Client: The target is the NifU C-terminal domain-containing protein of the NIF system for FeS cluster assembly, from Bacteroidota, and the binder is a 73-residue minibinder.
Target sequence: MSTSEKKELLQRIDLALNDVRPHLKVDGGNVEVVDVTEDNIVKIKWLGACENCNMSVMTMRAGIEQALRSKIPQIQSVEAVNGIELS
Starting binder: SLPSDAEVLAFFERIMKEAVDAAKKVDGSREDLERAASRVVDRYLAGVKSPLIRKGARKIPPLAAAIVLSQRQ

Folding the sequences together gives this model.
């Protein structure tokens, strides 16, 4: 994947994330895309308040995967580069 | 034993996929799509007592409907 193609894919991913951002903002959160790999694995970073519970984050991660794959069928999976720690 | 984070995520991914698939089959309002997705969630939550898991899964129907509606544009 060329640098230009990667930049365009990242822009498409960012636009597709707008479908889920309103739902993240209800919990005081947001998300950004930080990378997409040659194998079409999307790397995201959670933004916002750390008081969001782990279950809301897992729901949103599942929703992000479906939203992205619906518009960009080649997306394999979504991984977060940061996490909410559980104890 | 308690489910791991990976097990919970896989559970929500499965529910989300099926909820989106169910909503795709419905021609109607956002409420109609949410209702179809909610029937899926209700089935998966049968016997689930964890308030945290139930609360997380309750966010699925409006999100599934939003995803499907965005595809139709």
Every structure and every outcome we discuss is a computed prediction; no assay has measured any of this binding. Step one is K59R/I67V, both on the binder's third helix. Is this variant expected to keep, gain or lose binding to the target?

Consultant: Likely to lose binding. In the incumbent, binder K59 forms a salt bridge with target D27 and packs against S56. R59 keeps the bridge and adds a hydrogen bond to S56, but V67 touches only target A67, where I67 also reached G63. Binder L63 loses V20 and G63 as well. Valine is smaller than isoleucine, which may explain part of the loss. The starting design remains the incumbent.

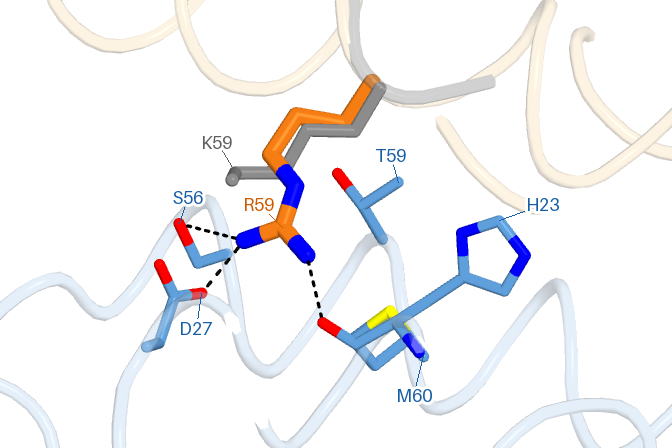
K59R on the binder, old side chain in gray and new one in orange, with target residues H23, D27, S56, T59 and M60 in blue. These views use one predicted model apiece and draw its polar contacts as dashes; the text follows the consensus of the predictions, so the two can differ.

Client: Claim: the L63F/I67N variant, again on helix 3, is a better binder than the incumbent. Agree or disagree?

Consultant: Disagree; it is predicted to bind worse. L63 packs against target V20, H23, M60 and G63, and F63 keeps all of these but M60. I67 sits against G63 and A67, while N67 makes only marginal contact with the target. Asparagine is polar, so it is probably a poor stand-in for a greasy side chain here. The incumbent is unchanged.

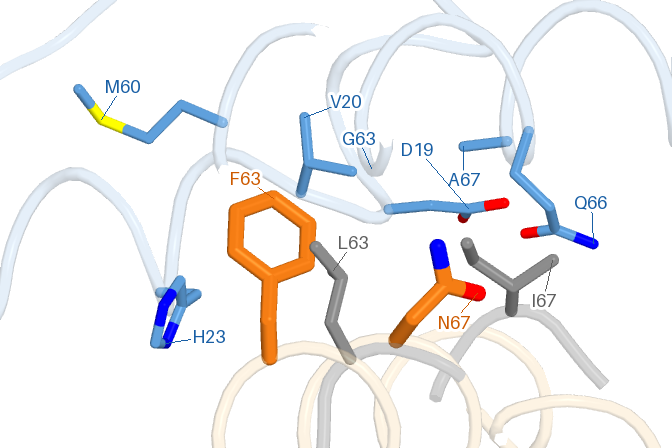
L63F and I67N on the binder, with target residues D19, V20, H23, M60, G63, Q66 and A67.

Client: Next is I67F/Q71Y, one helical turn apart on helix 3. Does predicted binding get worse or better?

Consultant: Worse, most likely. F67 actually gains contacts, adding target D19 and V20 to G63 and A67. Y71 still packs against S70 but loses the hydrogen bond that Q71 made to it. Elsewhere, binder K17 lets go of Q66 and L63 of G63. Phenylalanine's extra bulk may disturb those neighbors, though the pair can't be separated. The incumbent stays.

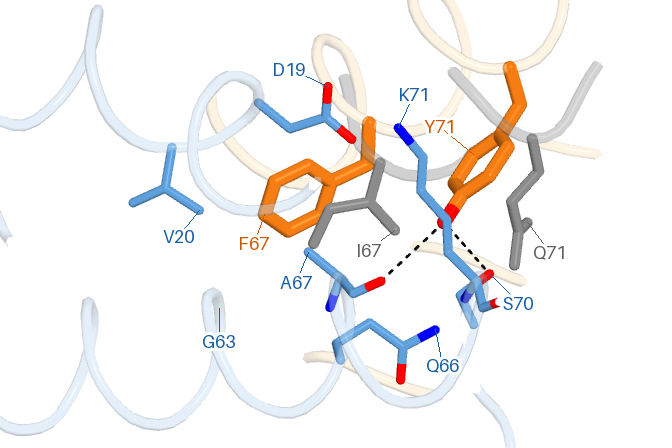
I67F and Q71Y on the binder, with target residues D19, V20, G63, Q66, A67, S70 and K71.

Client: Step four is L9E on helix 1 with G56M at the start of helix 3. Should we expect binding to be kept, gained or lost?

Consultant: Likely to be lost. L9 packs against target M58 and R61, and E9 hardly meets either. M56 keeps glycine's backbone hydrogen bond to T59 and adds packing on M55 and M58. Binder E13 also gains a salt bridge with R61, but V8 loses M55, and F12 loses both M55 and M58. A charged glutamate probably suits greasy M58 less well than leucine does. The incumbent is kept.

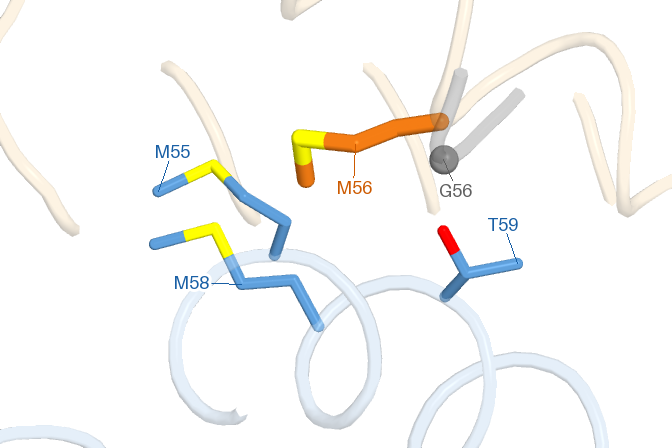
G56M on the binder, with target residues M55, M58 and T59.

Client: Claim: A66W/Q71F, both on helix 3, binds better than the incumbent. Agree or disagree?

Consultant: Disagree; the prediction is worse binding. A66 only grazes target H23, whereas W66 packs on it and hydrogen-bonds to the backbone of D19. F71 keeps the packing on S70 without Q71's hydrogen bond. Phenylalanine's side chain cannot form such a bond, which may outweigh the gains at 66. The incumbent holds.

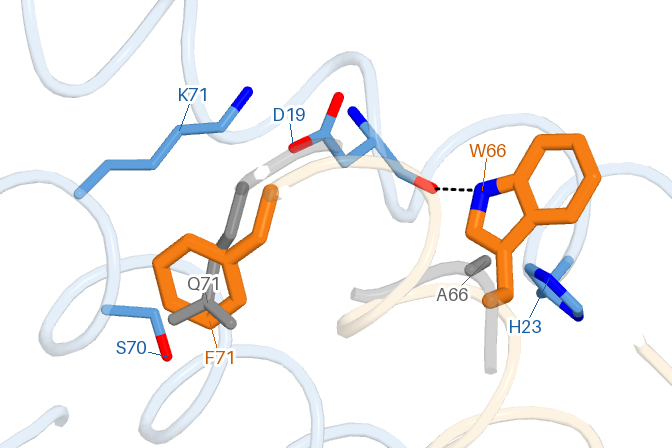
A66W and Q71F on the binder, with target residues D19, H23, S70 and K71.

Client: Now K59M/Q71D, at two helix 3 positions we have already visited. Is binding predicted to get worse or better?

Consultant: Most likely neither. M59 gives up the salt bridge with target D27 but packs on S56, T59 and M60. D71 keeps the hydrogen bond to S70 and adds a salt bridge with K71, while binder I67 loses G63. The gains and losses may roughly cancel: one charge pair goes and another appears. A tie leaves the incumbent in place.

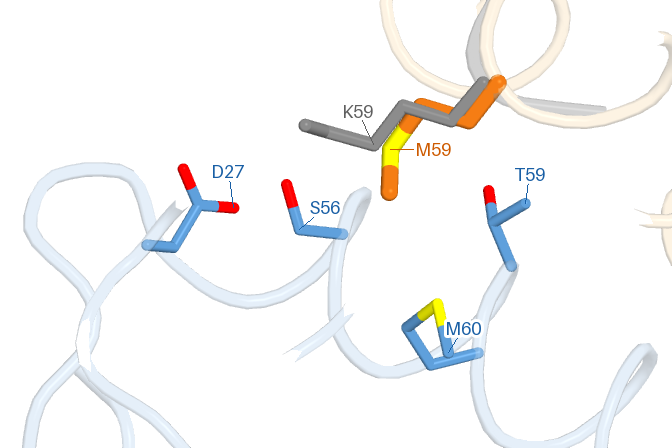
K59M on the binder, with target residues D27, S56, T59 and M60.

Client: Step seven is L52V, near the start of helix 3, with I67F. Is it expected to keep, gain or lose binding?

Consultant: Likely to lose it, and by a large margin. L52 only brushes target M55, and I67 packs on G63 and A67. For the variant, the predicted placement is too uncertain for its contacts to be read. I67F did have a readable placement alongside Q71Y, so it need not be the sole cause, and the contacts don't explain the collapse. The incumbent stands.

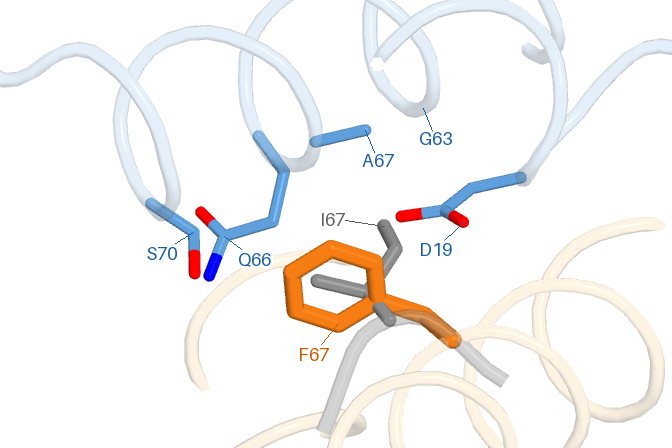
I67F on the binder, with target residues D19, G63, Q66, A67 and S70.

Client: Claim: K17S on helix 1 with S70H on helix 3 makes a better binder than the incumbent. Agree or disagree?

Consultant: Disagree; it is predicted to be about equal. K17 packs on target Q66, which S17 scarcely reaches. S70 packs on D19 and hydrogen-bonds to it; H70 keeps only the packing. In compensation, perhaps, binder F12 gains T59, V20 gains Q66 and L52 gains M55. The incumbent is retained.

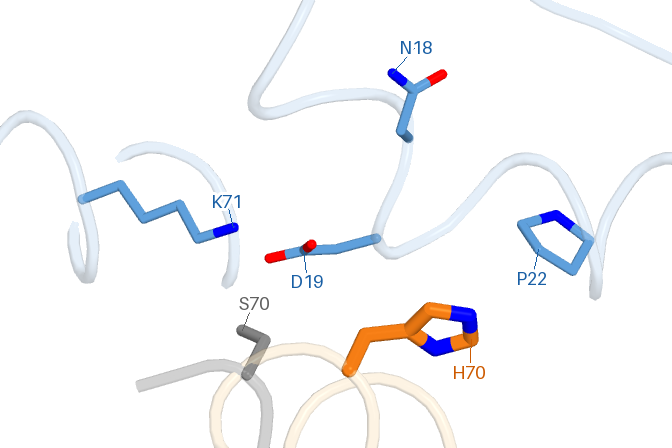
S70H on the binder, with target residues N18, D19, P22 and K71.

Client: V8Y/S70Q pairs a helix 1 position with a helix 3 position. Worse or better?

Consultant: Worse, most likely. V8 packs on target M55 and M58, but Y8 keeps only M58. Q70 still packs on D19 without serine's hydrogen bond, and binder K17 loses Q66. Tyrosine is much larger than valine and may fit poorly between the two methionines. No change of incumbent.

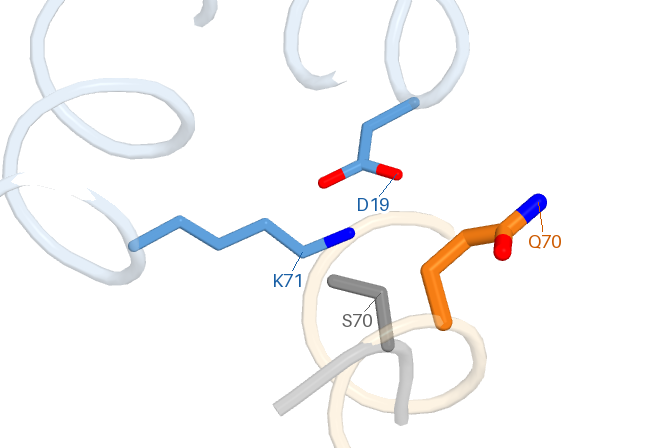
S70Q on the binder, with target residues D19 and K71.

Client: Step ten is K59H/S70R, both on helix 3. Is binding likely to be kept, gained or lost?

Consultant: Likely lost. H59 drops the salt bridge with target D27 and the packing on S56, touching T59 and M60 instead. R70 gains a salt bridge with D19 in place of serine's hydrogen bond. The missing D27 bridge is a tempting explanation, but K59M lost it too, in a pair predicted to hold level. The contacts don't settle the matter, and the incumbent remains.

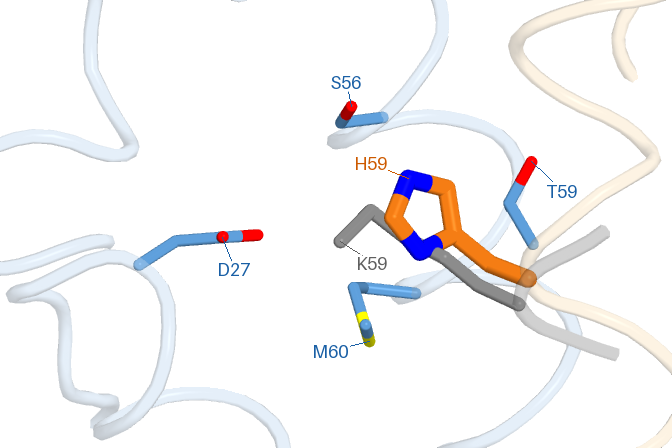
K59H on the binder, with target residues D27, S56, T59 and M60.

Client: Claim: F12M/M16I, one turn apart on helix 1, improves on the incumbent. Agree or disagree?

Consultant: Disagree; binding is predicted to be worse. F12 packs on target M55 and M58, while M12 touches T59 instead. M16 spans A62, G63 and Q66, and I16 keeps only A62. Binder L52 and I60 gain M55 and T59 respectively, but K17 loses Q66. Isoleucine's shorter reach may account for some of the lost contact. The incumbent is unchanged.

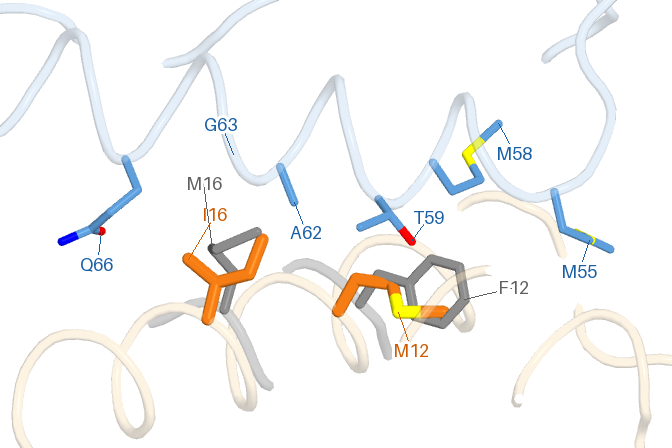
F12M and M16I on the binder, with target residues M55, M58, T59, A62, G63 and Q66.

Client: Next, V8I on helix 1 with I60T on helix 3. Does predicted binding go up or down?

Consultant: Most likely neither. I8 keeps target M55 but loses M58, and position 60 only grazes T59 with either residue. Isoleucine is as greasy as valine, which may be why the swap is tolerated. The incumbent stays.

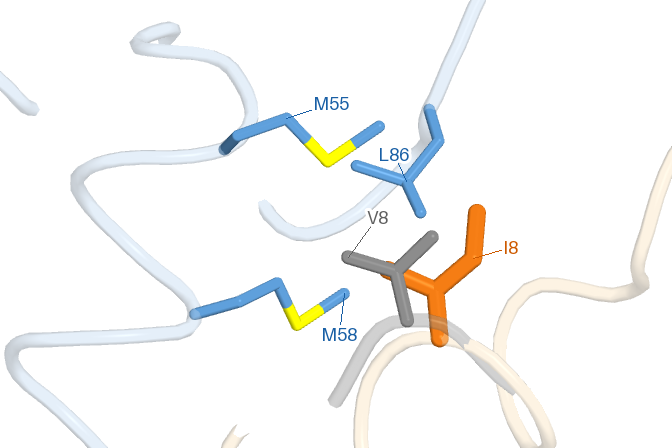
V8I on the binder, with target residues M55, M58 and L86.

Client: Step thirteen is E13K on helix 1 with L63M on helix 3. Keep, gain or lose?

Consultant: Likely to gain binding. E13 packs on target A62 but lies close to E65, a like charge. K13 keeps A62 and forms a salt bridge with E65. M63 retains V20, H23 and G63 but not M60. Replacing repulsion with attraction at 13 is a plausible reason, though nothing isolates it from L63M. Both mutations are carried forward in a new incumbent.

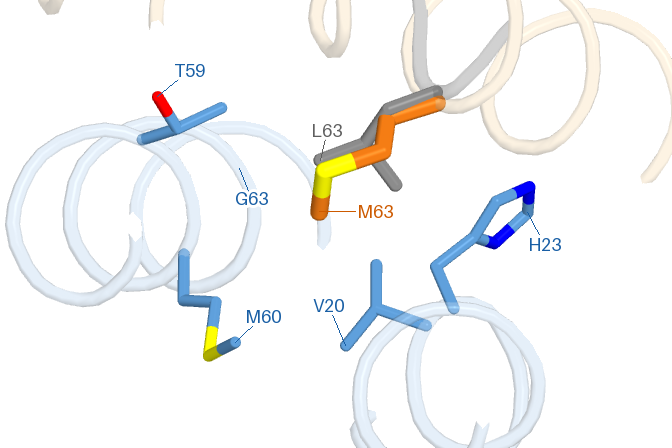
L63M on the binder, with target residues V20, H23, T59, M60 and G63.

Client: Claim: adding L52E/S70G, both on helix 3, beats this new incumbent. Agree or disagree?

Consultant: Agree, it is predicted to bind better. E52, like L52, barely meets target M55. S70 had hydrogen bonds to D19 and K71 and packed on D19; G70 keeps only a hydrogen bond to K71, made by its backbone. Binder K17 regains Q66 and I67 regains G63. Those contacts may help, but they don't clearly explain the gain. Both mutations join the incumbent.

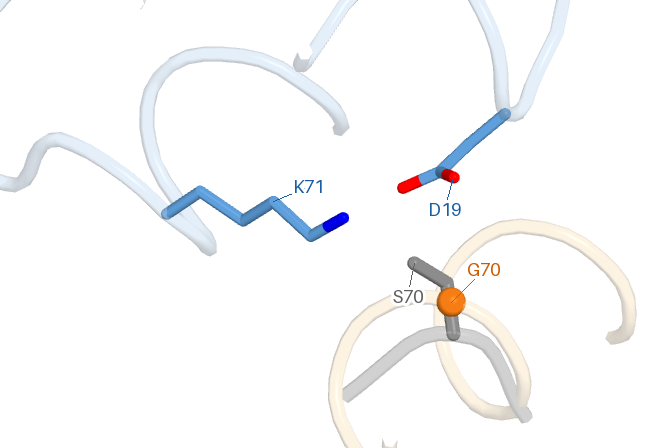
S70G on the binder, with target residues D19 and K71.

Client: A6E/V8T puts two mutations on helix 1. Worse or better?

Consultant: Most likely neither. Position 6 has no steady target contact before or after, and T8 packs on target M55 and M58 just as V8 does. Threonine is close to valine in size, which fits the tie. The incumbent is kept.

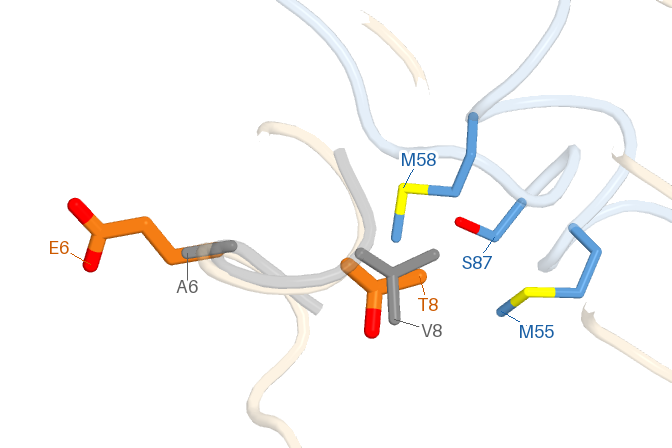
A6E and V8T on the binder, with target residues M55, M58 and S87.

Client: Now D42E on helix 2 with A66S on helix 3. Is binding expected to be kept, gained or lost?

Consultant: Likely gained. Position 42 has no steady target contact with either residue. A66 merely grazes target D19 and H23, while S66 packs on H23 and hydrogen-bonds to it. That polar contact may contribute, but the two mutations were not tested apart. Both go into the new incumbent.

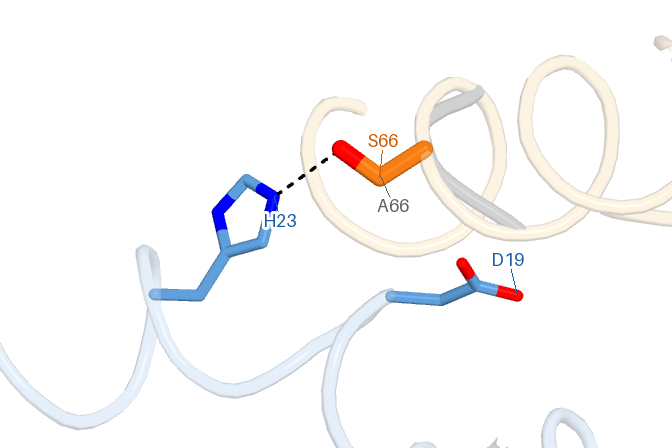
A66S on the binder, with target residues D19 and H23.

Client: Claim: V8H on helix 1 with M63N on helix 3 is a better binder than the incumbent. Agree or disagree?

Consultant: Disagree; it is predicted to bind far worse. V8 packs on target M55 and M58, and M63 on H23, T59 and M60. The variant has no reliably predicted placement, so its contacts can't be compared. Both mutations put polar side chains where greasy ones sat, a possible reason for the collapse. The incumbent survives.

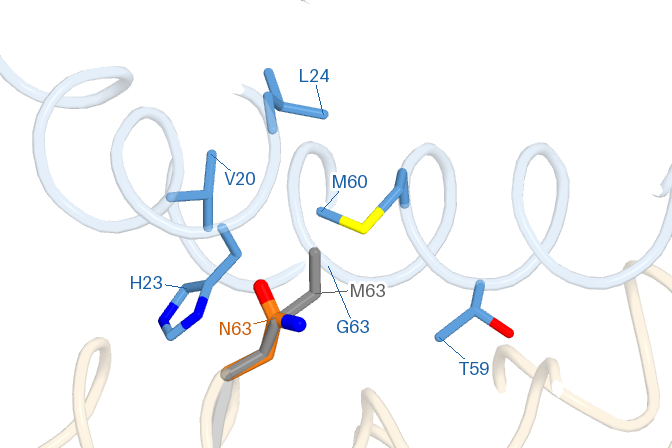
M63N on the binder, with target residues V20, H23, L24, T59, M60 and G63.

Client: Which design is the overall best, and what does it carry?

Consultant: The incumbent after D42E/A66S, with E13K, L63M, L52E, S70G, D42E and A66S. It is predicted to bind far better than the starting design.
Final binder: SLPSDAEVLAFFKRIMKEAVDAAKKVDGSREDLERAASRVVERYLAGVKSPEIRKGARKIPPMAASIVLGQRQ

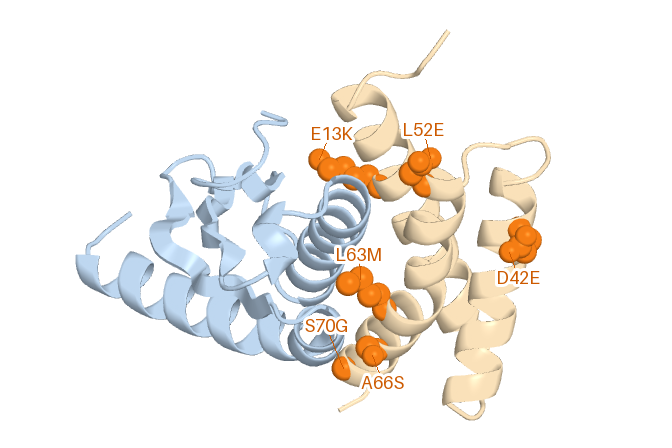
The whole final complex, target in pale blue and binder in pale orange, with the side chains that differ from the start as orange spheres.

Client: What does this target want from a binder?

Consultant: On helix 1, the predictions favor greasy side chains at 9, 12 and 16, facing target M58, M55 and the A62 to Q66 stretch. Position 8 accepts valine, isoleucine or threonine; tyrosine and histidine came only in losing pairs. Position 13 favors lysine, opposite E65.

On helix 3, leucine or methionine suits 63, and isoleucine suits 67, where valine, asparagine and phenylalanine all came in losing pairs. Glycine at 56 offers a backbone hydrogen bond to T59. Serine at 66 suits H23. At 71, glutamine or aspartate can hydrogen-bond to S70, whereas both aromatic replacements lost that bond and were predicted worse. Lysine at 59 pairs with D27, but that bridge looks dispensable, since methionine held level.

Glycine at 70 belongs to a winning pair for reasons the contacts leave unclear, and the same goes for glutamate at 52. What to avoid is polar or charged residues in the greasy patches, negative charge beside E65, and the assumption that more contacts mean better binding. Because mutations came in pairs, each of these lessons is a lean, not a proof.